Designing a nanobody against ribosome maturation factor RimP

The target is RimP from a Flavobacteriales bacterium, a protein that helps the small ribosomal subunit mature. The site combines a hydrophobic N-terminal loop with a neighbouring helical surface that carries both charged and aromatic side chains.

Target sequence, possibly a single domain: MPPLLLSILMLNKETLIQLVGDYICENESIFLVYLNISKSNQIEILIDSFDGINIKNCISLSRYIESFLDRDVCDFSLQVASAGLSEPFKVFKQYKKNIGKCVNVFLKTGQELIGKMIDAEEGKGIILETSANKKEGKKKIKIIEQQSLSFDKIDKTKIVISF

Starting nanobody: QVQLQESGGGVVGPGGSLRLACAFSGRPISRFMMAWFRQTPGEERDFVAAILKATGFTSYGDFVEGRFTITRDNAKNTVNLQMNFLKPEDTADYYCAAYEFNLDGDESLYWGQGTQVTVSS

Numbering runs sequentially along each chain and follows no antibody scheme. Target residues are always marked as such, and all others belong to the nanobody. Every structure and effect on binding described here comes from computation, not experiment.

Of the starting nanobody's binding loops, CDR2 lies against target Gln18 and Asp22, while CDR3 reaches target Tyr23, Arg63, Tyr64 and Phe68. Met33 in CDR1 and Phe47 in the framework meet target Ile8 in the N-terminal loop. Each variant is built on and compared with the reference, meaning the best design so far.

1. Problem: Is p.Asp104Glu predicted to harm or help the complex? Solution: Neither; it is roughly neutral. In CDR3, Asp104 has no lasting contact, whereas the longer glutamate reaches target Lys56 to form a salt bridge. Such a pairing may do little more than repay the cost of displacing water. The starting design remains the reference.

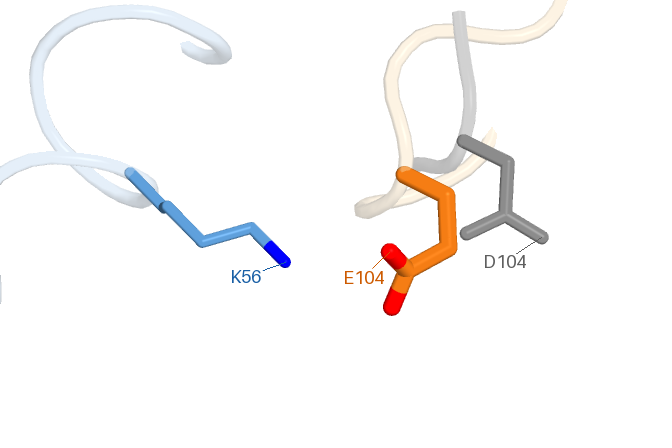
The p.Asp104Glu change beside target Lys56, with the old side chain in gray, the new one in orange and the target residue in blue. In every panel, a dashed line is a polar contact in that particular model; only those that persist from model to model count as bonds in the text.

2. Problem: Do p.Ala35Ile, p.Leu103Pro and p.Asp104Glu together favour or disfavour binding? Solution: They favour it, in the prediction. In CDR1, Ile35 just reaches target Ile8, where alanine has no stable contact. In CDR3, Pro103 trades leucine's contact with target Tyr23 for a backbone hydrogen bond to target Arg63, while Glu104 finds no steady partner. Lys53 also gains a hydrogen bond to the backbone of target Asp22. Proline may stiffen the loop usefully, but no single change can be credited. All three enter the reference.

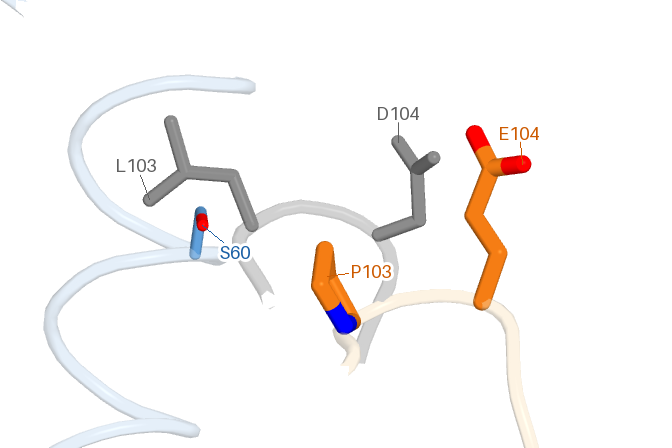
The p.Leu103Pro and p.Asp104Glu changes near target Ser60, with the old binder laid onto the new pose.

3. Problem: Are p.Met33Gln and p.Leu52His a gain-of-affinity pair? Solution: No, predicted affinity falls sharply. In the reference, Met33 rests on target Phe68, and Leu52 of CDR2 sits against target Gln18, Leu19 and Asp22. The variant cannot be placed reliably, so its contacts are unknown. Making both hydrophobic side chains polar plausibly spoils their fit, and neither change is kept.

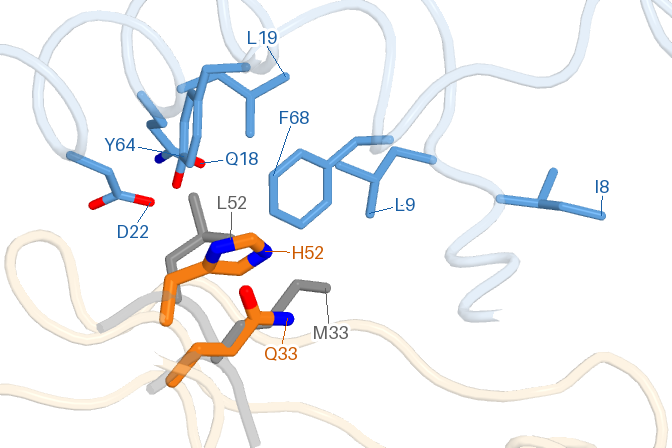
The p.Leu52His and p.Met33Gln changes, with target Gln18, Leu19, Asp22 and Phe68.

4. Problem: Can p.Met33Pro be regarded as beneficial for engaging the target? Solution: Yes, it is modelled as beneficial. Proline preserves the contact with target Phe68. Elsewhere, Leu52 now meets that same ring, Phe57 meets target Thr15 and Tyr99 meets target Leu4, although Lys53 and Ser59 lose hydrogen bonds to the target backbone. The compact, rigid residue may let its neighbours settle closer. Pro33 joins the reference.

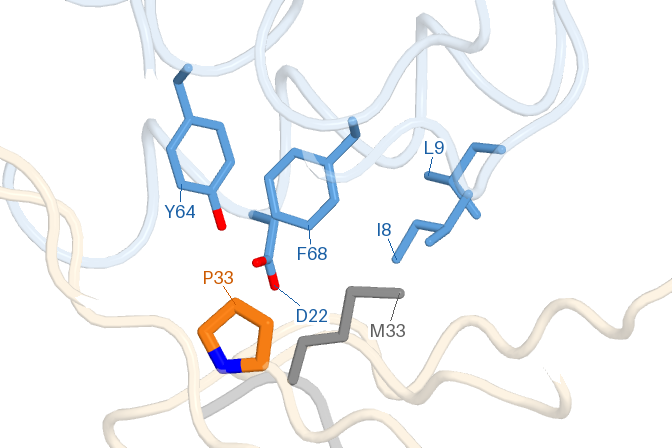
The p.Met33Pro change, with target Ile8, Leu9, Tyr64 and Phe68.

5. Problem: Are p.Ala50Val and p.Ser108Lys harmful or helpful to the complex? Solution: Helpful, by prediction. Ala50 in CDR2 only grazes target Ile8, whereas valine nestles against it. Position 108 in CDR3 brushes target Leu4 both before and after. Ile35 gains contact with target Leu6, and Lys53 gains a salt bridge and a hydrogen bond with target Asp22, while Phe57 leaves target Thr15. Better hydrophobic filling is a plausible cause, though valine is not tested alone. Both changes are carried forward.

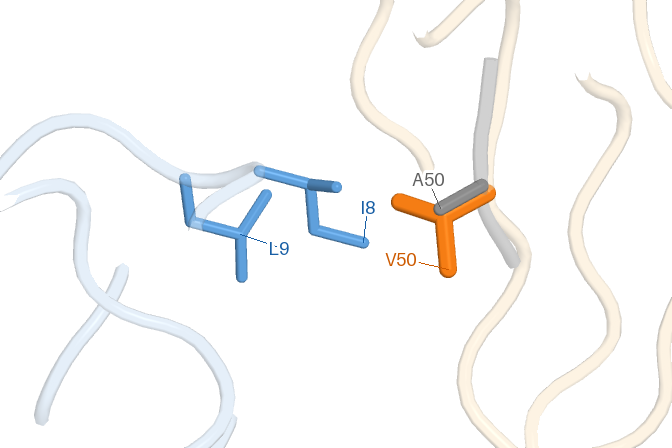
The p.Ala50Val change beside target Ile8 and Leu9.

6. Problem: Do p.Leu52Tyr, p.Lys53Ala and p.Glu104Asn favour binding or disfavour it? Solution: They strongly disfavour predicted binding. Tyr52 touches target Leu9 in place of target Phe68. Ala53 keeps its backbone hydrogen bond to target Asp22 but lacks lysine's salt bridge there and its hydrogen bond to target Tyr64. Thr55 also loses its bond to target Gln18, while position 104 stays marginal. The damage probably lies in CDR2, and the reference stands.

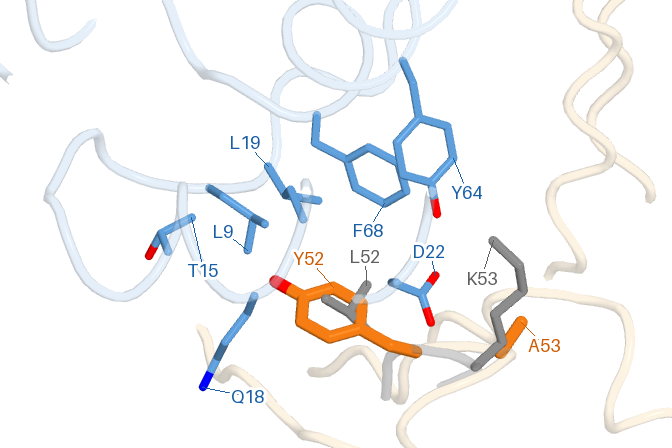
The p.Leu52Tyr and p.Lys53Ala changes, with target Leu9, Gln18, Asp22, Tyr64 and Phe68.

7. Problem: Do p.Lys53Arg, p.Ser59Ile and p.Pro103Leu bring a gain of affinity? Solution: No, they reduce computed affinity. Arg53 still pairs with target Asp22 and adds target Glu26, but loses target Tyr64. Ile59 in CDR2 leans on target Ile8 and Thr15, and Leu103 bonds through its backbone to target Tyr23 and Ser60 instead of target Arg63. The nanobody shifts, taking Pro33 off target Phe68, and Ile35 and Phe37 off target Ile8. The new contacts apparently fail to repay these losses, and the variant is set aside.

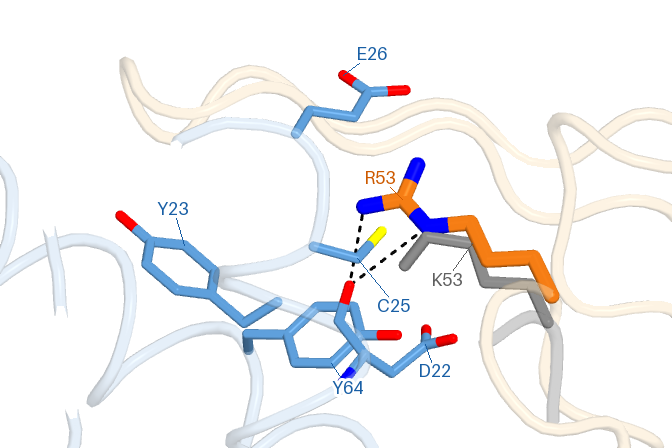
The p.Lys53Arg change in this variant, with target Asp22, Cys25, Glu26 and Tyr64.

8. Problem: Can p.Lys53Arg alone be regarded as beneficial? Solution: No, it appears inconsequential for predicted binding. Arginine keeps the salt bridge to target Asp22 and adds one to target Glu26, but the bond to target Tyr64 goes, and Leu52 parts from target Leu19. Either positive side chain seems to serve, which points to position 59 or 103, or the combination, for the previous decline. The reference retains lysine.

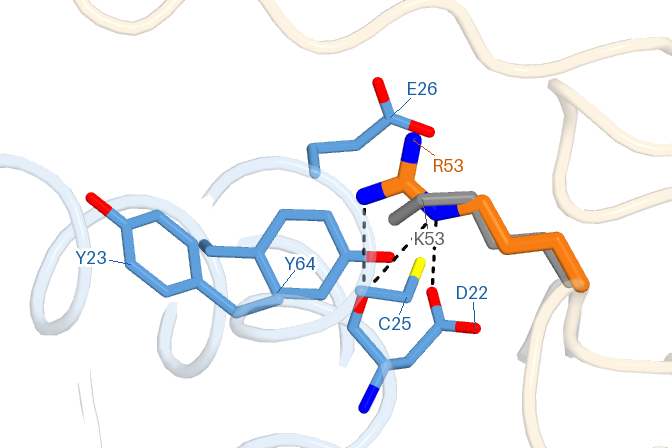
The p.Lys53Arg change on its own, with target Asp22, Cys25, Glu26 and Tyr64.

9. Problem: Are p.Pro33Leu, p.Lys53Gly and p.Phe57His harmful or helpful? Solution: Very harmful to the modelled complex. The reference residues engage target Phe68, Asp22 and Gln18, respectively, and no trustworthy arrangement emerges for their replacements. Losing the charge at 53 and the rigidity at 33 could both matter, but there are no contacts to confirm it. The reference is unchanged.

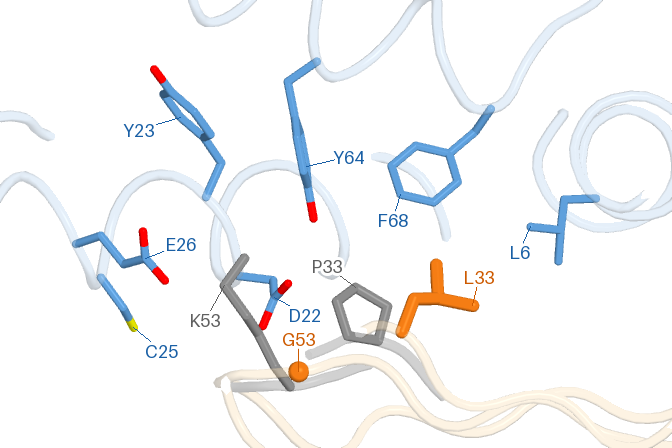
The p.Lys53Gly and p.Pro33Leu changes, with target Leu6, Asp22, Tyr64 and Phe68.

10. Problem: Do p.Leu52Arg, p.Lys53Arg and p.Ala54Asn favour or disfavour binding? Solution: They are predicted to disfavour it greatly. These CDR2 positions surround target Asp22 in the reference, but the variant's placement is uncertain. Since Arg53 alone is tolerated, suspicion falls on putting a charge in leucine's partly hydrophobic niche, or on enlarging Ala54 beside target Cys25. None of the changes is kept.

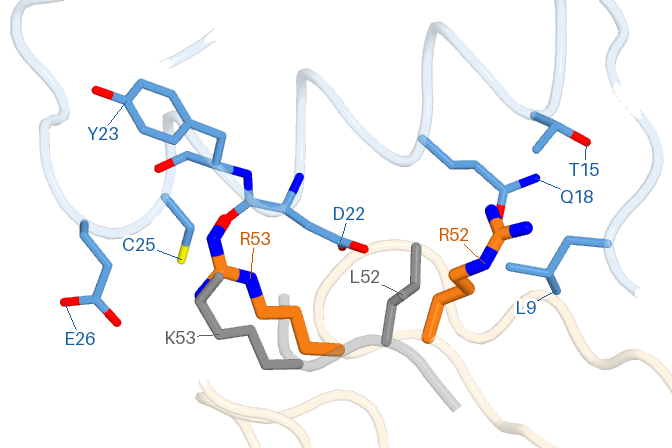
The p.Lys53Arg and p.Leu52Arg changes, with target Gln18, Asp22, Cys25 and Glu26.

11. Problem: Are p.Ala54Lys, p.Asp106Trp and p.Glu107Met a gain-of-affinity combination? Solution: No, expected affinity drops steeply. In the reference, Ala54 fits against target Asp22 and Cys25, while in CDR3 Asp106 skims target Met1 and Glu107 forms a salt bridge with target Arg63. The variant has no dependable binding geometry, so crowding at 54 and loss of the charge at 107 are only possible explanations. The reference stays.

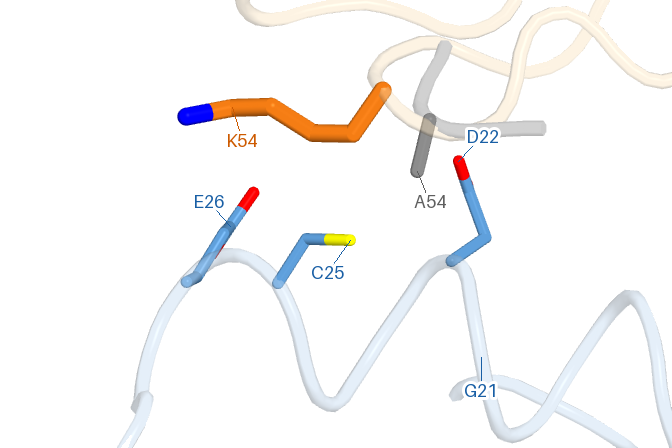
The p.Ala54Lys change, with target Gly21, Asp22, Cys25 and Glu26.

12. Problem: Can p.Pro33Met with p.Tyr99His be regarded as beneficial? Solution: No, the pair is computed to be severely detrimental. Tyr99 in CDR3 spans target Leu4, Leu6, Tyr64 and Phe68 and hydrogen-bonds to target Ser67. Histidine meets only target Leu5. Met33 touches target Leu5 and Phe68, but the nanobody moves, and Leu52 loses target Phe68. The smaller, more polar ring probably compounds the cost of reversing an earlier gain. Both changes are dropped.

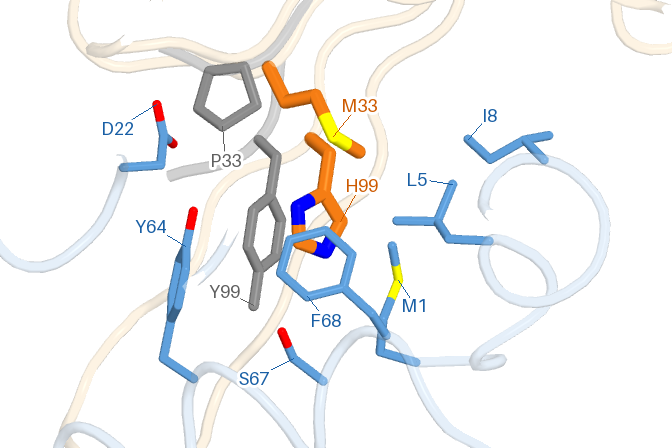
The p.Tyr99His and p.Pro33Met changes, with target Leu5, Tyr64, Ser67 and Phe68.

13. Problem: Are p.Phe57Tyr, p.Asp106Glu and p.Leu109Ile harmful or helpful? Solution: Neither; the predicted effect is roughly neutral. Tyr57 keeps target Gln18 and adds target Glu14, and Glu106 has no stable partner. In CDR3, Ile109 holds target Leu6 and picks up target Leu4, which Tyr99 and Glu107 release. These conservative changes seem merely to redistribute contacts, and the reference stands.

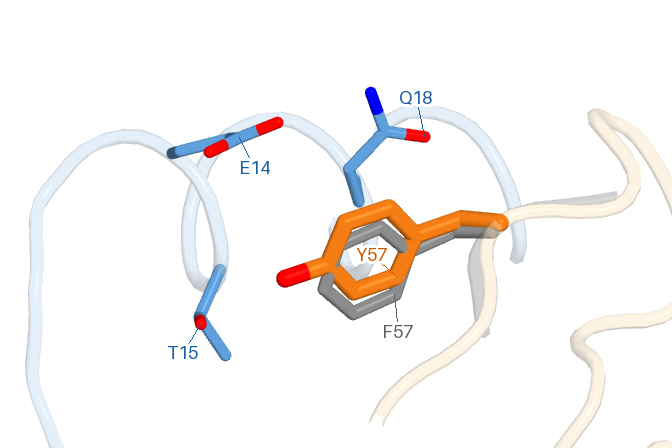
The p.Phe57Tyr change beside target Glu14, Thr15 and Gln18.

14. Problem: Do p.Phe57Glu, p.Tyr99Gly and p.Glu104Tyr favour binding or disfavour it? Solution: They heavily disfavour it in the model. Glu57 still lies against target Gln18 and Tyr104 reaches target Lys56, but Gly99 retains none of tyrosine's contacts. The nanobody repositions, and the Lys53 salt bridge moves from target Asp22 to target Glu26. Together with variant 12, this suggests that Tyr99 is an anchor, although neither variant isolates it. Nothing is carried forward.

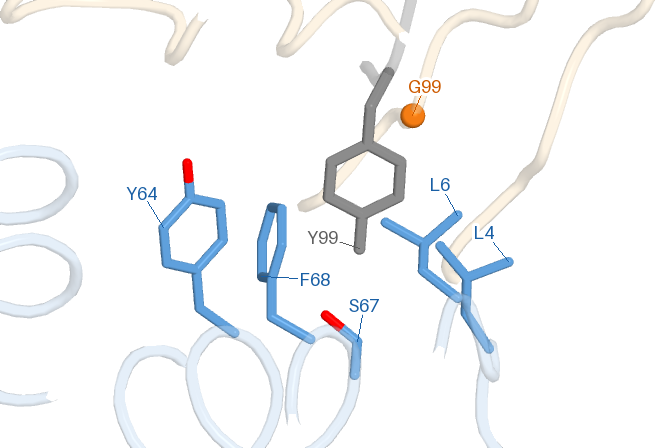
The p.Tyr99Gly change, with target Leu4, Leu6, Tyr64, Ser67 and Phe68.

15. Problem: Is p.Glu107Asp a gain-of-affinity substitution? Solution: No, predicted affinity is about the same. The shorter acid loses touch with target Leu4 but preserves the salt bridge to target Arg63. Length therefore seems to matter little here while the charge remains. The reference keeps Glu107.

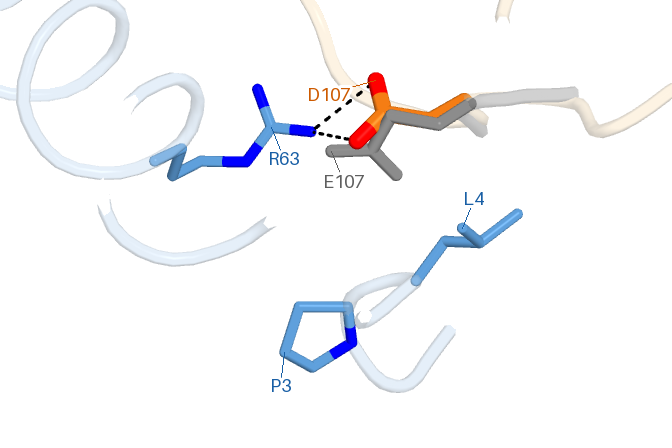
The p.Glu107Asp change beside target Pro3, Leu4 and Arg63.

16. Problem: Can p.Lys53Gly, p.Pro103Leu and p.Leu109Ile be regarded as beneficial? Solution: No, they are detrimental to predicted binding. Gly53 retains only its backbone bond to target Asp22. Leu103 turns to target Tyr23 and Ser60, and both it and Asn102 lack the reference's backbone bonds to target Arg63. Ile109 adds target Leu4, as it does in neutral variant 13, so positions 53 and 103 are the likelier causes. The reference is retained.

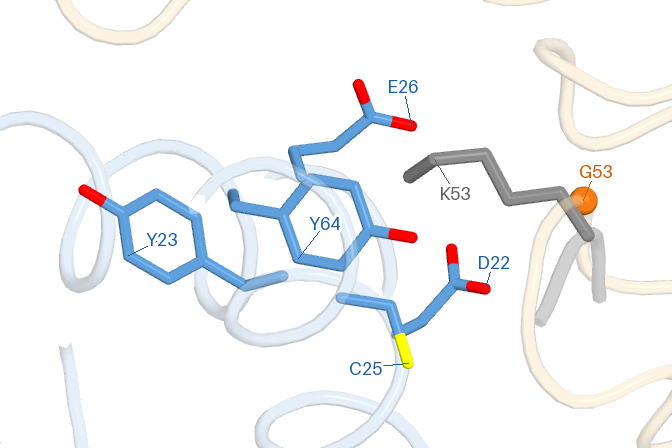
The p.Lys53Gly change, with target Asp22, Tyr23, Glu26 and Tyr64.

The best design overall is variant 5, which carries p.Met33Pro, p.Ala35Ile, p.Ala50Val, p.Leu103Pro, p.Asp104Glu and p.Ser108Lys. It is predicted to bind far better than the starting nanobody, and its interface is modelled with confidence.

Final nanobody: QVQLQESGGGVVGPGGSLRLACAFSGRPISRFPMIWFRQTPGEERDFVAVILKATGFTSYGDFVEGRFTITRDNAKNTVNLQMNFLKPEDTADYYCAAYEFNPEGDEKLYWGQGTQVTVSS

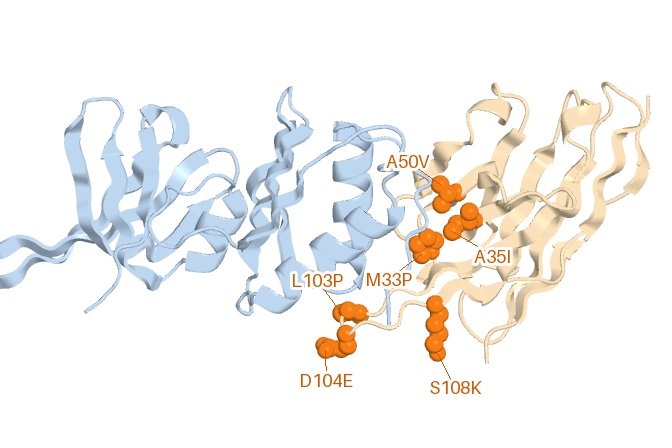
The whole final complex, with the target in pale blue, the binder in pale orange and the side chains that differ from the start as orange spheres.

The predictions favour a binder that holds RimP's N-terminal loop and helices together. Target Ile8 suits a hydrophobic cradle of Ile35, Phe37, Phe47 and Val50. Target Phe68 suits compact Pro33, aliphatic Leu52 and the large aromatic Tyr99, which also reaches the loop. Around target Asp22, the favoured arrangement is lysine or arginine at 53 and a small residue at 54, with Thr55 and an aromatic residue at 57 against target Gln18. Target Arg63 is met by Phe101, the backbone of Asn102 and Pro103, and either acid at 107.

The combinations that fare poorly put polar or bulky residues at 52, remove the charge at 53 or 107, enlarge 54, shrink 99 or restore leucine at 103. Each warning is an inference from changes made together. An added salt bridge at the edge brings no clear predicted gain, whereas the favoured variants add close hydrophobic contact while keeping CDR2 seated on target Asp22.